The target is enamine deaminase RidA from Gammaproteobacteria, a member of the YjgF/YER057c/UK114 family that clears reactive enamine intermediates from the cell. The binder is a 75-residue minibinder of strands, loops and a helix. Nothing described here has been made or tested at the bench: the structures are computed, and every effect on binding is a prediction.

Target sequence: MNIDIKRTGLKTAAYLETVTIPATSSLTYVSGILADIVDIDAPPGTASSYGDTKKQTISVFKKINNILRECNLSMADIIQIRVFLVGTAELGGKLDFSGFQQGYNMFFGTSDQPNKPTRTAVQVVALPLPGTLVEVDVIAAGR

Starting binder sequence: REVKEYFIMNATLDADGETVTLTLINSRNEMLSYQFTAEEVDALVDEALAESDDENGVITVLVADDNEVVKFVAR

Structure prediction before any mutation:
Amino acid sequence: MNIDIKRTGLKTAAYLETVTIPATSSLTYVSGILADIVDIDAPPGTASSYGDTKKQTISVFKKINNILRECNLSMADIIQIRVFLVGTAELGGKLDFSGFQQGYNMFFGTSDQPNKPTRTAVQVVALPLPGTLVEVDVIAAGR
Amino acid sequence: REVKEYFIMNATLDADGETVTLTLINSRNEMLSYQFTAEEVDALVDEALAESDDENGVITVLVADDNEVVKFVAR
């Protein structure tokens, strides 16, 4: 029947330590999502055409939100995200975690959407589309 | 005095069950780490939320140029 999703973690963390769902929950898996092009005039296959890590993060989460809406779900229903980040030349090949975190903070733990997911974030060498810096996949739980 | 805003990159309750380690990162990707008691963290969060118009909000940390934590803020 209606057993609530249980979320645990420190108030200060941007993510949860655990999420426990009832066995009767439906699970929706969203495939890894890449950002949309924001500057068609920039050189193709470069970060300039997609934006920096923050802009790409915002694009990815907006797309995920739209996908979830089509499933009658919302960002509040997300229980897990996996984040794959590519390093930038501006940071000497290291990932722009601050850019990612700023974009993430627009969607999770806010007054309008207070829920947070569990989260794994890692750096990878490359993503499938040249110029992309952010890919996120998601699991959401429904009734 | 001059302060910088840091996002909380990581927050963990240490093995002693009483100490919270915060790893902070600013807009330039510079990192700082601090340890607080869990009680201190709760008080700082409560103060930040009380000063905010929102009961919820993303917690950030203001740090002075001498690396002293000034306060937590809710946004």
């Amino acid at each position: 029947m209606n057993i609530d999703i249980k979320r645990t973690g420190l108030k200060t963390a941007a993510y949860l330590e655990t999420v426990t769902i009832p066995a009767t929950s439906s699970l929706t898996y969203v495939s890894g999502i890449l950002a949309d092009i924001v500057d068609i005039d920039a050189p193709p296959g470069t970060a300039s055409s997609y934006g920096d890590t923050k802009k790409q993060t915002i694009s990815v989460f907006k797309k995920i939100n739209n996908i979830l809406r089509e499933c009658n779900l919302s960002m509040a229903d997300i229980i897990q995200i996996r984040v794959f980040l590519v390093g930038t030349a501006e940071l000497g090949g290291k990932l722009d975690f601050s850019g990612f975190q700023q974009g993430y903070n627009m969607f999770f733990g806010t007054s309008d959407q207070p829920n947070k997911p569990t989260r794994t974030a890692v750096q990878v060498v490359a993503l499938p589309l040249p110029g992309t810096l952010v890919e996120v996949d998601v699991i959401a739980a429904g009734r | 005095r001059e302060v910088k805003e840091y996002f909380i990159m990581n927050a963990t309750l240490d093995a002693d069950g009483e100490t919270v380690t915060l790893t902070l990162i600013n807009s330039r990707n510079e990192m700082l780490s601090y340890q607080f008691t869990a009680e201190e963290v709760d008080a700082l969060v409560d103060e930040a939320l009380a000063e905010s118009d929102d009961e919820n909000g993303v917690i950030t940390v203001l740090v002075a140029d001498d690396n002293e934590v000034v306060k937590f803020v809710a946004r």

The target's site joins one helical face to several loops. The helix contributes Phe97, Ser98, Gln101, Gln102, Tyr104 and Asn105. Around it lie the loop residues Leu10 to Tyr15, Leu91 to Leu95, Phe108 to Ser111, Pro114 and Lys116. It is a mixed surface, with greasy patches, exposed backbone and two lysines, Lys11 and Lys116, within reach. In the starting design, binder strand 1 runs past Phe97, Gln102 and Thr12, the helix places Asp46 against Lys11, and a loop around Asp54 and Asn56 meets Ser111 and Pro114.

The first design pairs V20A with N29L, both on the binder's strands. What is modeled in this case is predicted to impair binding severely, so the starting sequence remains the working design. Val20 only grazes the target's Leu10, whereas Asn29 hydrogen-bonds to Asp96 and to the backbone of Phe97 and Ser98. Leucine cannot make such bonds, a likely reason for the loss, though the pair is not separated and the variant has no reliable modeled pose.

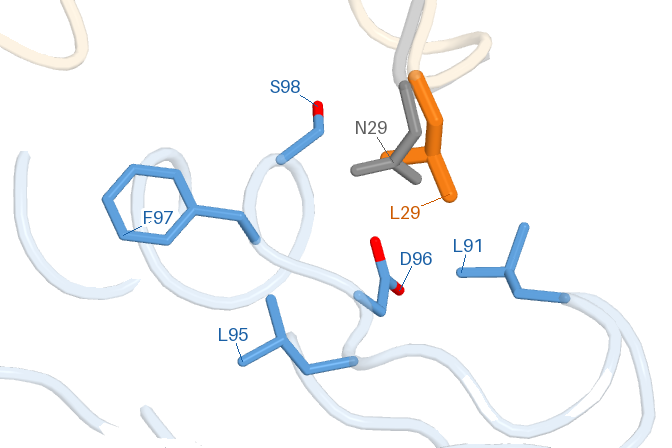
N29L in close-up, laid onto the earlier design's pose, with the old side chain in gray, the new one in orange and the target's Leu91, Leu95, Asp96, Phe97 and Ser98 in blue. Each close-up shows one of several predicted models, with close polar atoms joined by dashes; some don't hold up in repeat predictions, and the text doesn't count them.

V45A shortens a side chain on the binder's helix. Predicted binding by this variant resembles that of the working design, which is kept. Val45 sits lightly beside Lys11 and Thr12 of the target; Ala45 still rests against Lys11. The small change in contact suggests that little depends on the valine's extra bulk here.

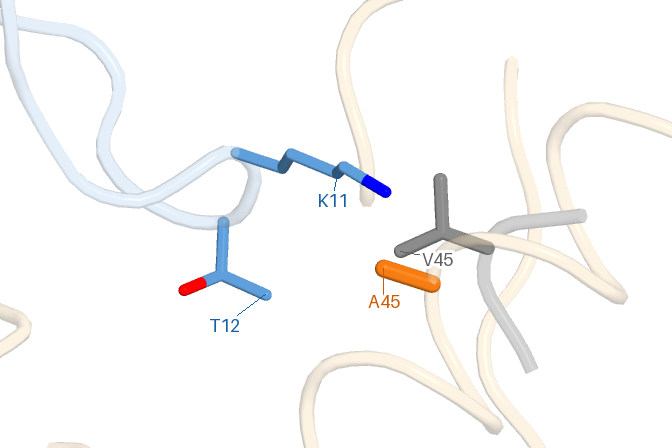
V45A on the binder's helix, beside the target's Lys11 and Thr12.

V58N, on strand 4 of the binder, when compared with the working design, produces tighter predicted binding, and it is carried forward. Val58 lies against the target's Asn105. Asn58 keeps that contact and adds a side-chain hydrogen bond to the backbone of Phe108. An amide can pair with exposed backbone where valine cannot, which probably accounts for some of the gain.

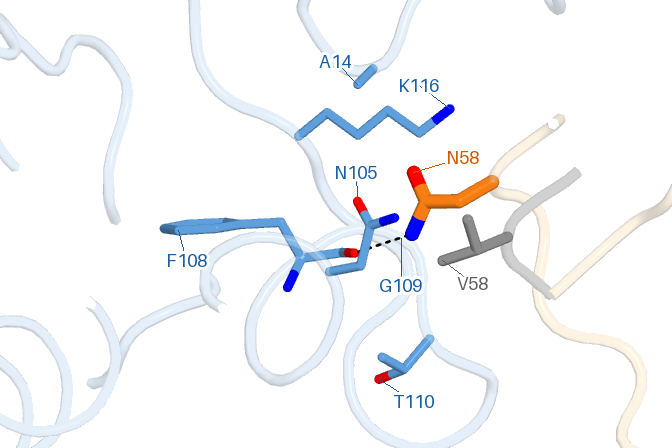
V58N on strand 4, with the target's Ala14, Asn105, Phe108, Gly109, Thr110 and Lys116.

The next design combines V45K on the helix with D54A in the loop. It appears to impair binding to the target, by a large predicted margin, and is set aside. In the working design, Val45 rests on Lys11, and the backbone of Asp54 hydrogen-bonds to Ser111. The variant's placement is too uncertain to read. A lysine facing Lys11 would bring two positive charges together, a plausible cause, but D54A may share the blame.

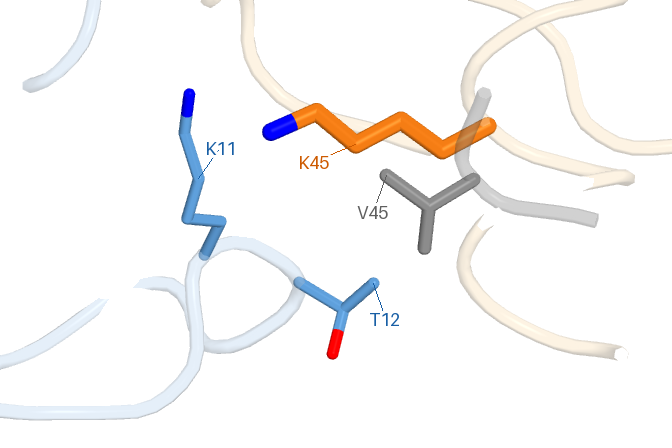
V45K on the binder's helix, with the target's Lys11 and Thr12.

F7L on strand 1 is joined by D54S in the loop. The double variant's predicted binding is about equal to that of the working design, which stays in place. Phe7 touches the target's Ser98, Gln101 and Gln102; Leu7 keeps the two glutamines. Ser54 only skims Ser111, without the earlier backbone hydrogen bond. Contacts shift elsewhere in both directions, so small gains and losses may cancel.

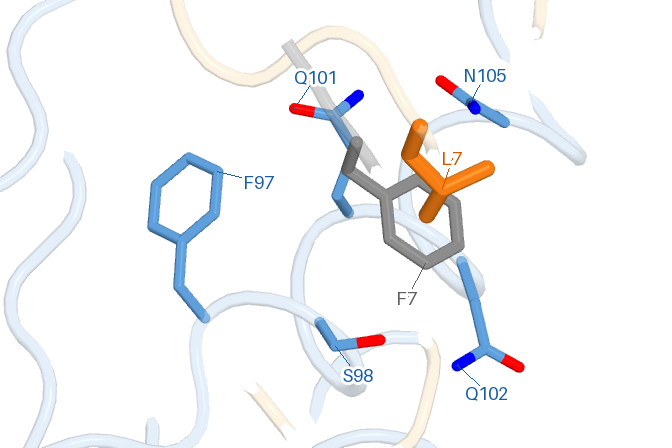
F7L on strand 1, against the target's Phe97, Ser98, Gln101, Gln102 and Asn105.

T12S and N56R come together, one on strand 1 and one in the loop. Compared with the working design, they produce looser predicted binding and are not kept. Residue 12 touches the target's Leu10 only faintly before and after. Asn56, by contrast, lies on Thr110 and bonds through its side chain to the backbone of Ser111; Arg56 merely brushes Gly109 and Ser111. The lost hydrogen bond is a reasonable suspect, though the mutations are not tested apart.

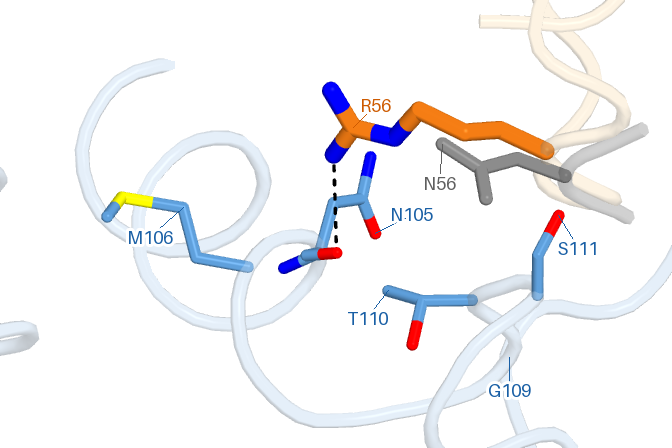
N56R in the binder's loop, near the target's Asn105, Met106, Gly109, Thr110 and Ser111.

N29Y stands alone on strand 3. What is modeled here appears to impair binding to the target drastically, and the working design is unchanged. Asn29 now sits against Leu91 and hydrogen-bonds through its side chain to the backbone of Leu95. With tyrosine, the computed complex cannot be placed with confidence. The much larger ring may simply not fit the space that the compact amide fills.

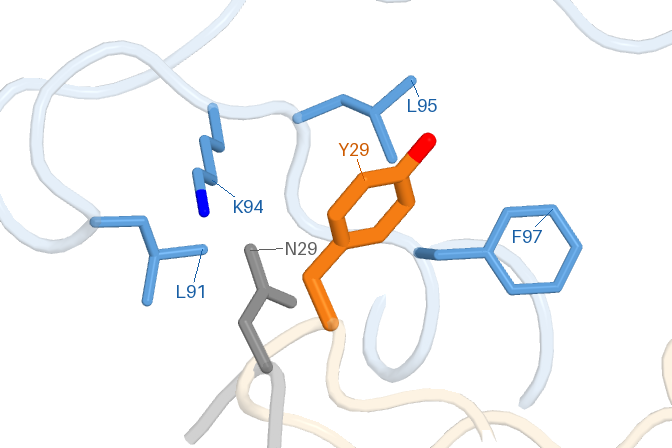
N29Y on strand 3, with the target's Leu91, Lys94, Leu95 and Phe97.

F7Y on strand 1 is paired with D54N in the loop. Predicted binding by this variant surpasses that of the working design, and both mutations are carried forward. Tyr7 keeps the aromatic contacts of Phe7, reaches Phe97 as well, and hydrogen-bonds to Gln102. Asn54 bonds through its side chain to the backbone of Gly109 and touches Thr110. Added polar pairing probably helps, but the two contributions cannot be divided. Nearby, the backbone of Asn56 now bonds to Lys116.

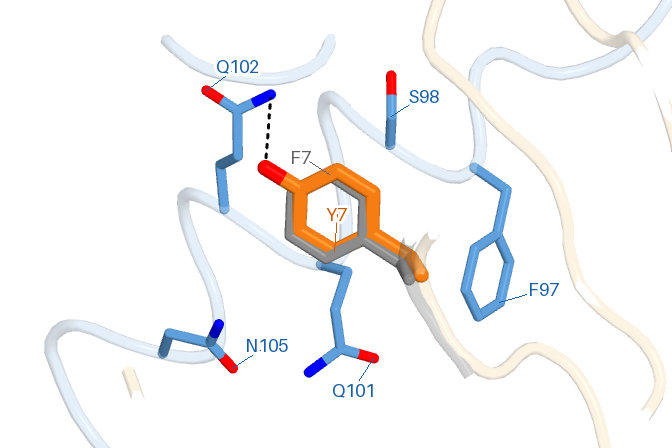
F7Y on strand 1, facing the target's Phe97, Ser98, Gln101, Gln102 and Asn105.

V45I enlarges the helix side chain. When compared with the working design, it produces looser predicted binding and is dropped. Val45 rests on Lys11; Ile45 covers both Lys11 and Thr12. Yet the neighboring salt bridge between the binder's Asp46 and Lys11 disappears. The extra bulk perhaps costs more by disturbing that charge pair than it earns in contact.

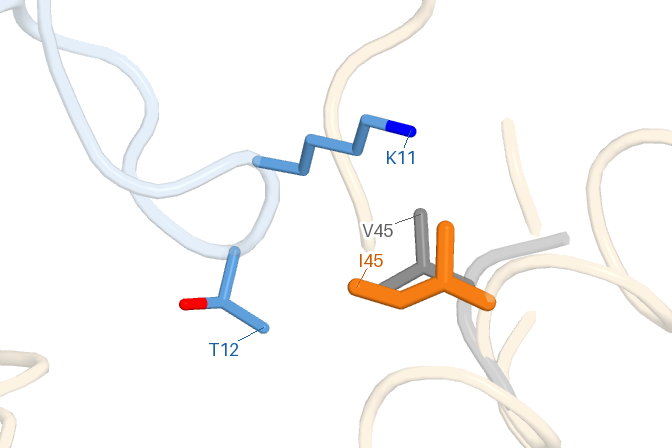
V45I on the binder's helix, with the target's Lys11 and Thr12.

N56T returns to the loop. The mutation appears to impair binding to the target, with a large predicted loss, so asparagine stays. Asn56 lies against Pro114, and its backbone hydrogen-bonds to Lys116. Thr56 has only glancing contact with Thr110, Ser111 and Pro114. The bond from Asn54 to Gly109 also goes, as does Tyr7's contact with Phe97. Losing this polar anchoring may explain the drop, even though Asn10 gains a hydrogen bond to Tyr15.

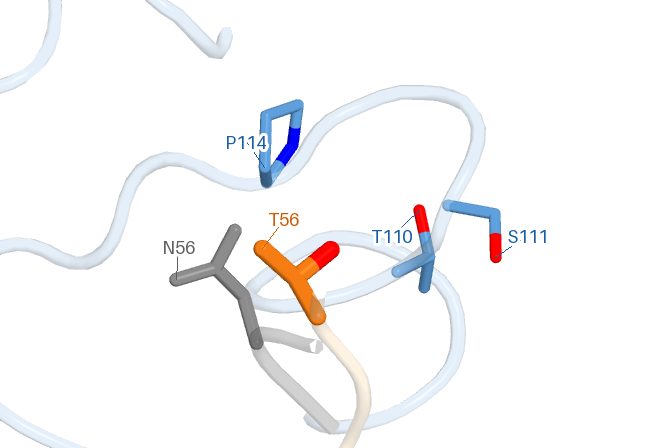
N56T in the binder's loop, beside the target's Thr110, Ser111 and Pro114.

I8F on strand 1 is combined with N54H in the loop. Predicted binding by this variant trails that of the working design by a wide margin, and neither mutation is kept. Phe8 still rests on Thr12, as Ile8 does. His54 exchanges the bond to Gly109's backbone for one to Ser111, while Tyr7 loses Phe97, Ser98 and Gln101. The larger ring at position 8 may push the strand out of register with its neighbors, but either mutation could be responsible.

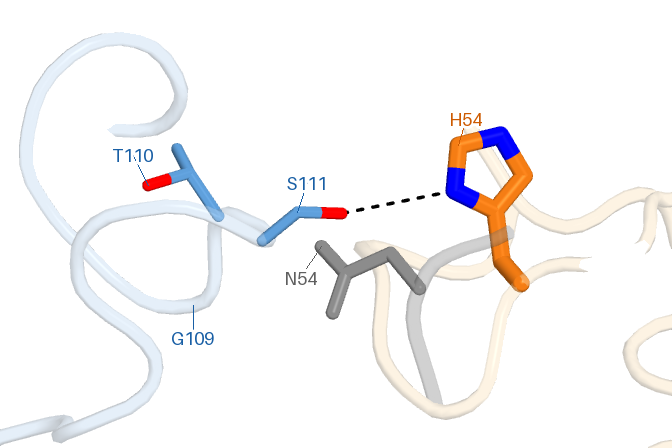
N54H in the binder's loop, near the target's Gly109, Thr110 and Ser111.

M9L swaps one greasy side chain on strand 1 for another. In the binder, when compared with the working design, it produces equivalent predicted binding, and methionine is retained. Both residues lie against the target's Phe97. Their similar size and lack of charge fit the flat result.

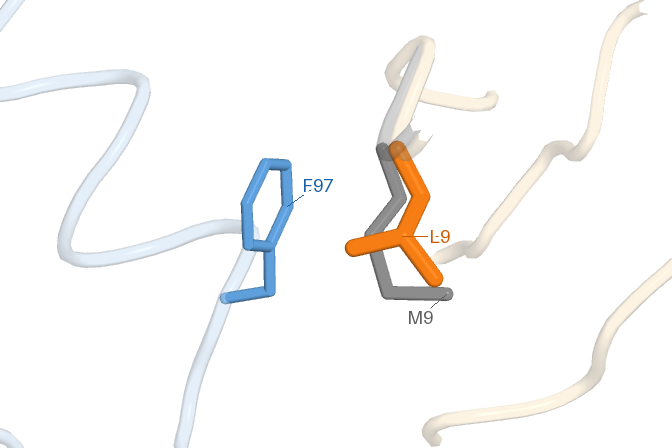
M9L on strand 1, against the target's Phe97.

I8L and N29F are modeled together, on strands 1 and 3. They appear to impair binding to the target, again by a large predicted margin, and the working design stands. Ile8 contacts Thr12; Asn29 touches Leu91 and holds the backbone of Leu95. No dependable pose emerges for the variant. Phenylalanine cannot replace the amide's hydrogen bond, a likely part of the problem, although I8L is not excluded.

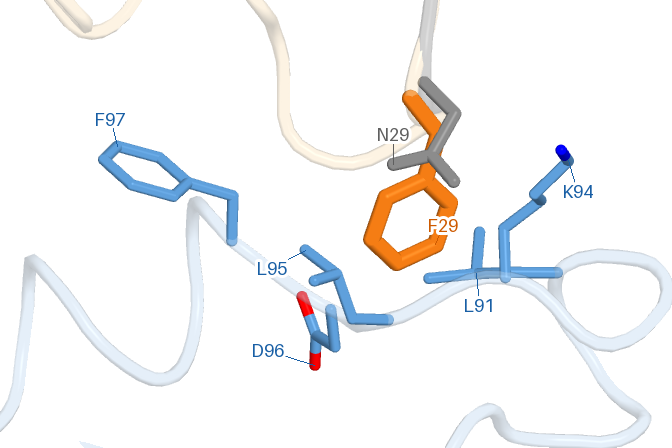
N29F on strand 3, laid onto the earlier design's pose, with the target's Leu91, Lys94, Leu95, Asp96 and Phe97.

Y7H and N58S alter strands 1 and 4 at once. Predicted binding falls far below that of the working design, and both are rejected. His7 bonds to Ser98 but gives up Phe97 and Gln102. Asn58 touches Ala14 and bonds to Asn105, Lys116 and the backbone of Phe108; Ser58 retains only the bond to Asn105. Smaller side chains with less reach probably weaken both places, in shares that cannot be assigned.

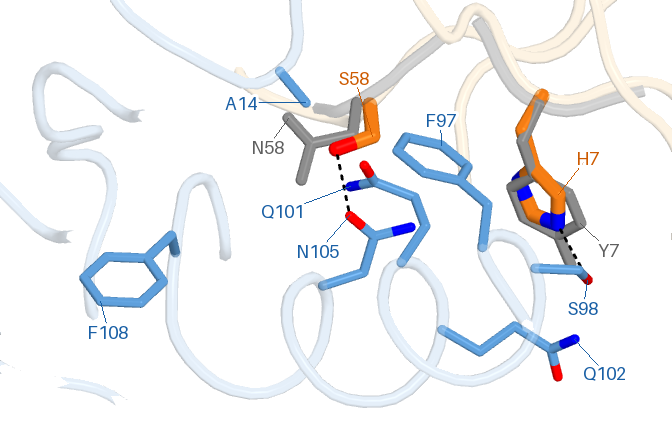
Y7H and N58S, with the target's Ala14, Phe97, Ser98, Gln101, Gln102, Asn105 and Phe108.

M9E on strand 1 is accompanied by R28S in a loop. Compared with the working design, the pair produces much looser predicted binding, and it is discarded. Residue 28 has slight contact with Leu91 in either form. Glu9 still lies on Phe97, but Tyr7 loses both its contact with Phe97 and its bond to Gln102. A charged group set against an aromatic ring is a probable liability.

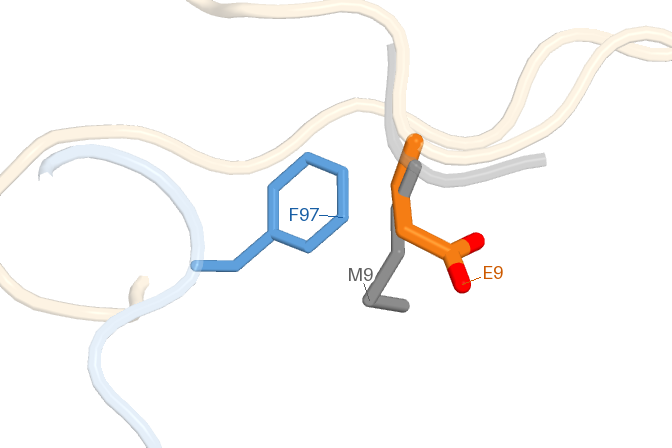
M9E on strand 1, against the target's Phe97.

D53E and N58G change the loop and strand 4. What is modeled in this case appears to impair binding to the target, and the working design is kept. Asp53 has only a faint contact with Ser111, which Glu53 lacks. Gly58 retains light touches on Asn105 and Gly109 in place of Asn58's several hydrogen bonds. Glycine has no side chain to make them, the likelier source of the predicted loss.

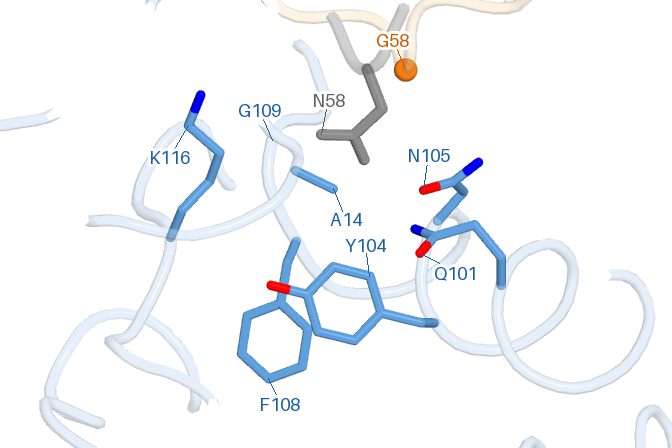
N58G on strand 4, with the target's Ala14, Gln101, Tyr104, Asn105, Phe108, Gly109 and Lys116.

I8V on strand 1 comes with N26R on strand 2. Predicted binding by this variant trails that of the working design, so neither is adopted. Val8 meets Thr12 more weakly than Ile8 does, as its smaller size would suggest. Residue 26 remains at the edge of Ser98 whether asparagine or arginine. Tyr7's bond to Gln102 and the Asp46 salt bridge to Lys11 are also lost, and the pair leaves the cause open.

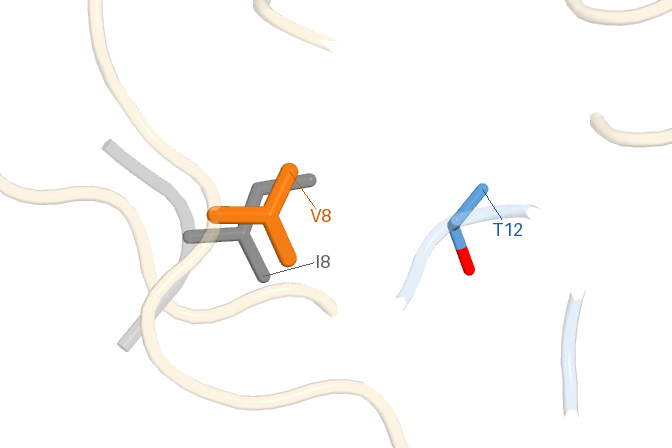
I8V on strand 1, beside the target's Thr12.

Y34M on strand 3 and V41A on the helix are introduced together. Compared with the working design, they produce tighter predicted binding, and both are carried forward. Residue 34 has no steady contact with the target in either form, and residue 41 only grazes Thr12. Elsewhere, Asn10 bonds to Tyr15, Asp42 reaches Lys11 and Val45 touches Thr12. These contacts do not clearly explain the gain: the Asn10 bond, for one, also appears in several weaker designs.

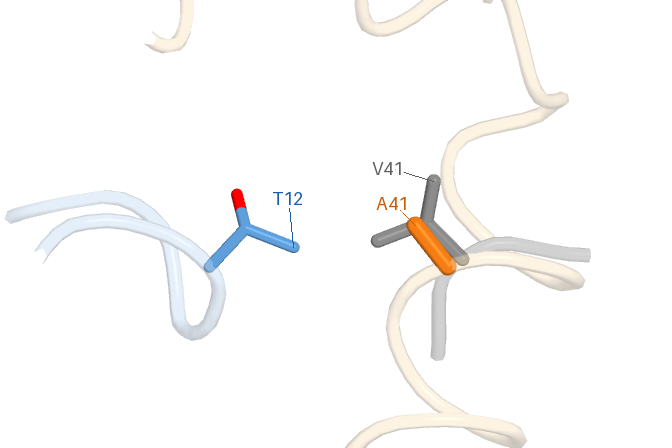
V41A on the binder's helix, near the target's Thr12.

The best design is therefore the current working design, which carries F7Y, Y34M, V41A, D54N and V58N. Its predicted binding is far better than that of the starting sequence, and its modeled interface is confident.

Best binder sequence: REVKEYYIMNATLDADGETVTLTLINSRNEMLSMQFTAEEADALVDEALAESDNENGNITVLVADDNEVVKFVAR

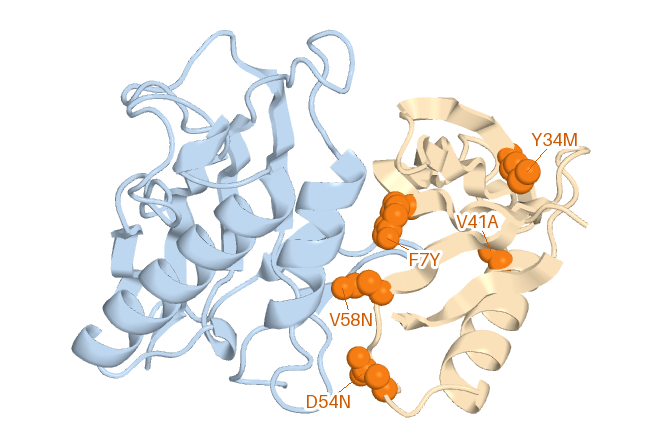
The whole complex, with the target in pale blue, the binder in pale orange and the side chains that differ from the start shown as orange spheres.

What the predictions favor is a binder that answers each part of this site in kind. Against the target's helix, position 7 suits an aromatic ring with a polar tip: tyrosine touches Phe97 and bonds to Gln102, leucine roughly holds level with phenylalanine, and histidine appears in a much weaker pair. Position 9 needs an uncharged, greasy side chain for Phe97, with methionine and leucine interchangeable and glutamate suspect. Position 8 is best left as isoleucine on Thr12, although phenylalanine, leucine and valine were each tried only alongside another mutation.

Where the target exposes backbone, asparagine serves best. At position 29 it holds Leu95, and tyrosine alone is enough to ruin the prediction; leucine and phenylalanine fail in pairs. At position 58 asparagine improves on valine by itself, while serine and glycine accompany losses. At position 56 threonine alone is costly, and arginine comes with a weaker pair. Asparagine at position 54 arrives in a favorable pair, but its own share is unproven.

Near Lys11, the predictions favor keeping Asp46 for its opposite charge and a modest side chain at position 45. Alanine there is tolerated, isoleucine is unfavorable, and lysine is a poor bet on grounds of charge. The benefit of Y34M with V41A is worth keeping as a pair, with its cause unresolved. Above all, avoid bulky replacements for the asparagines that reach backbone, and avoid charge against Phe97.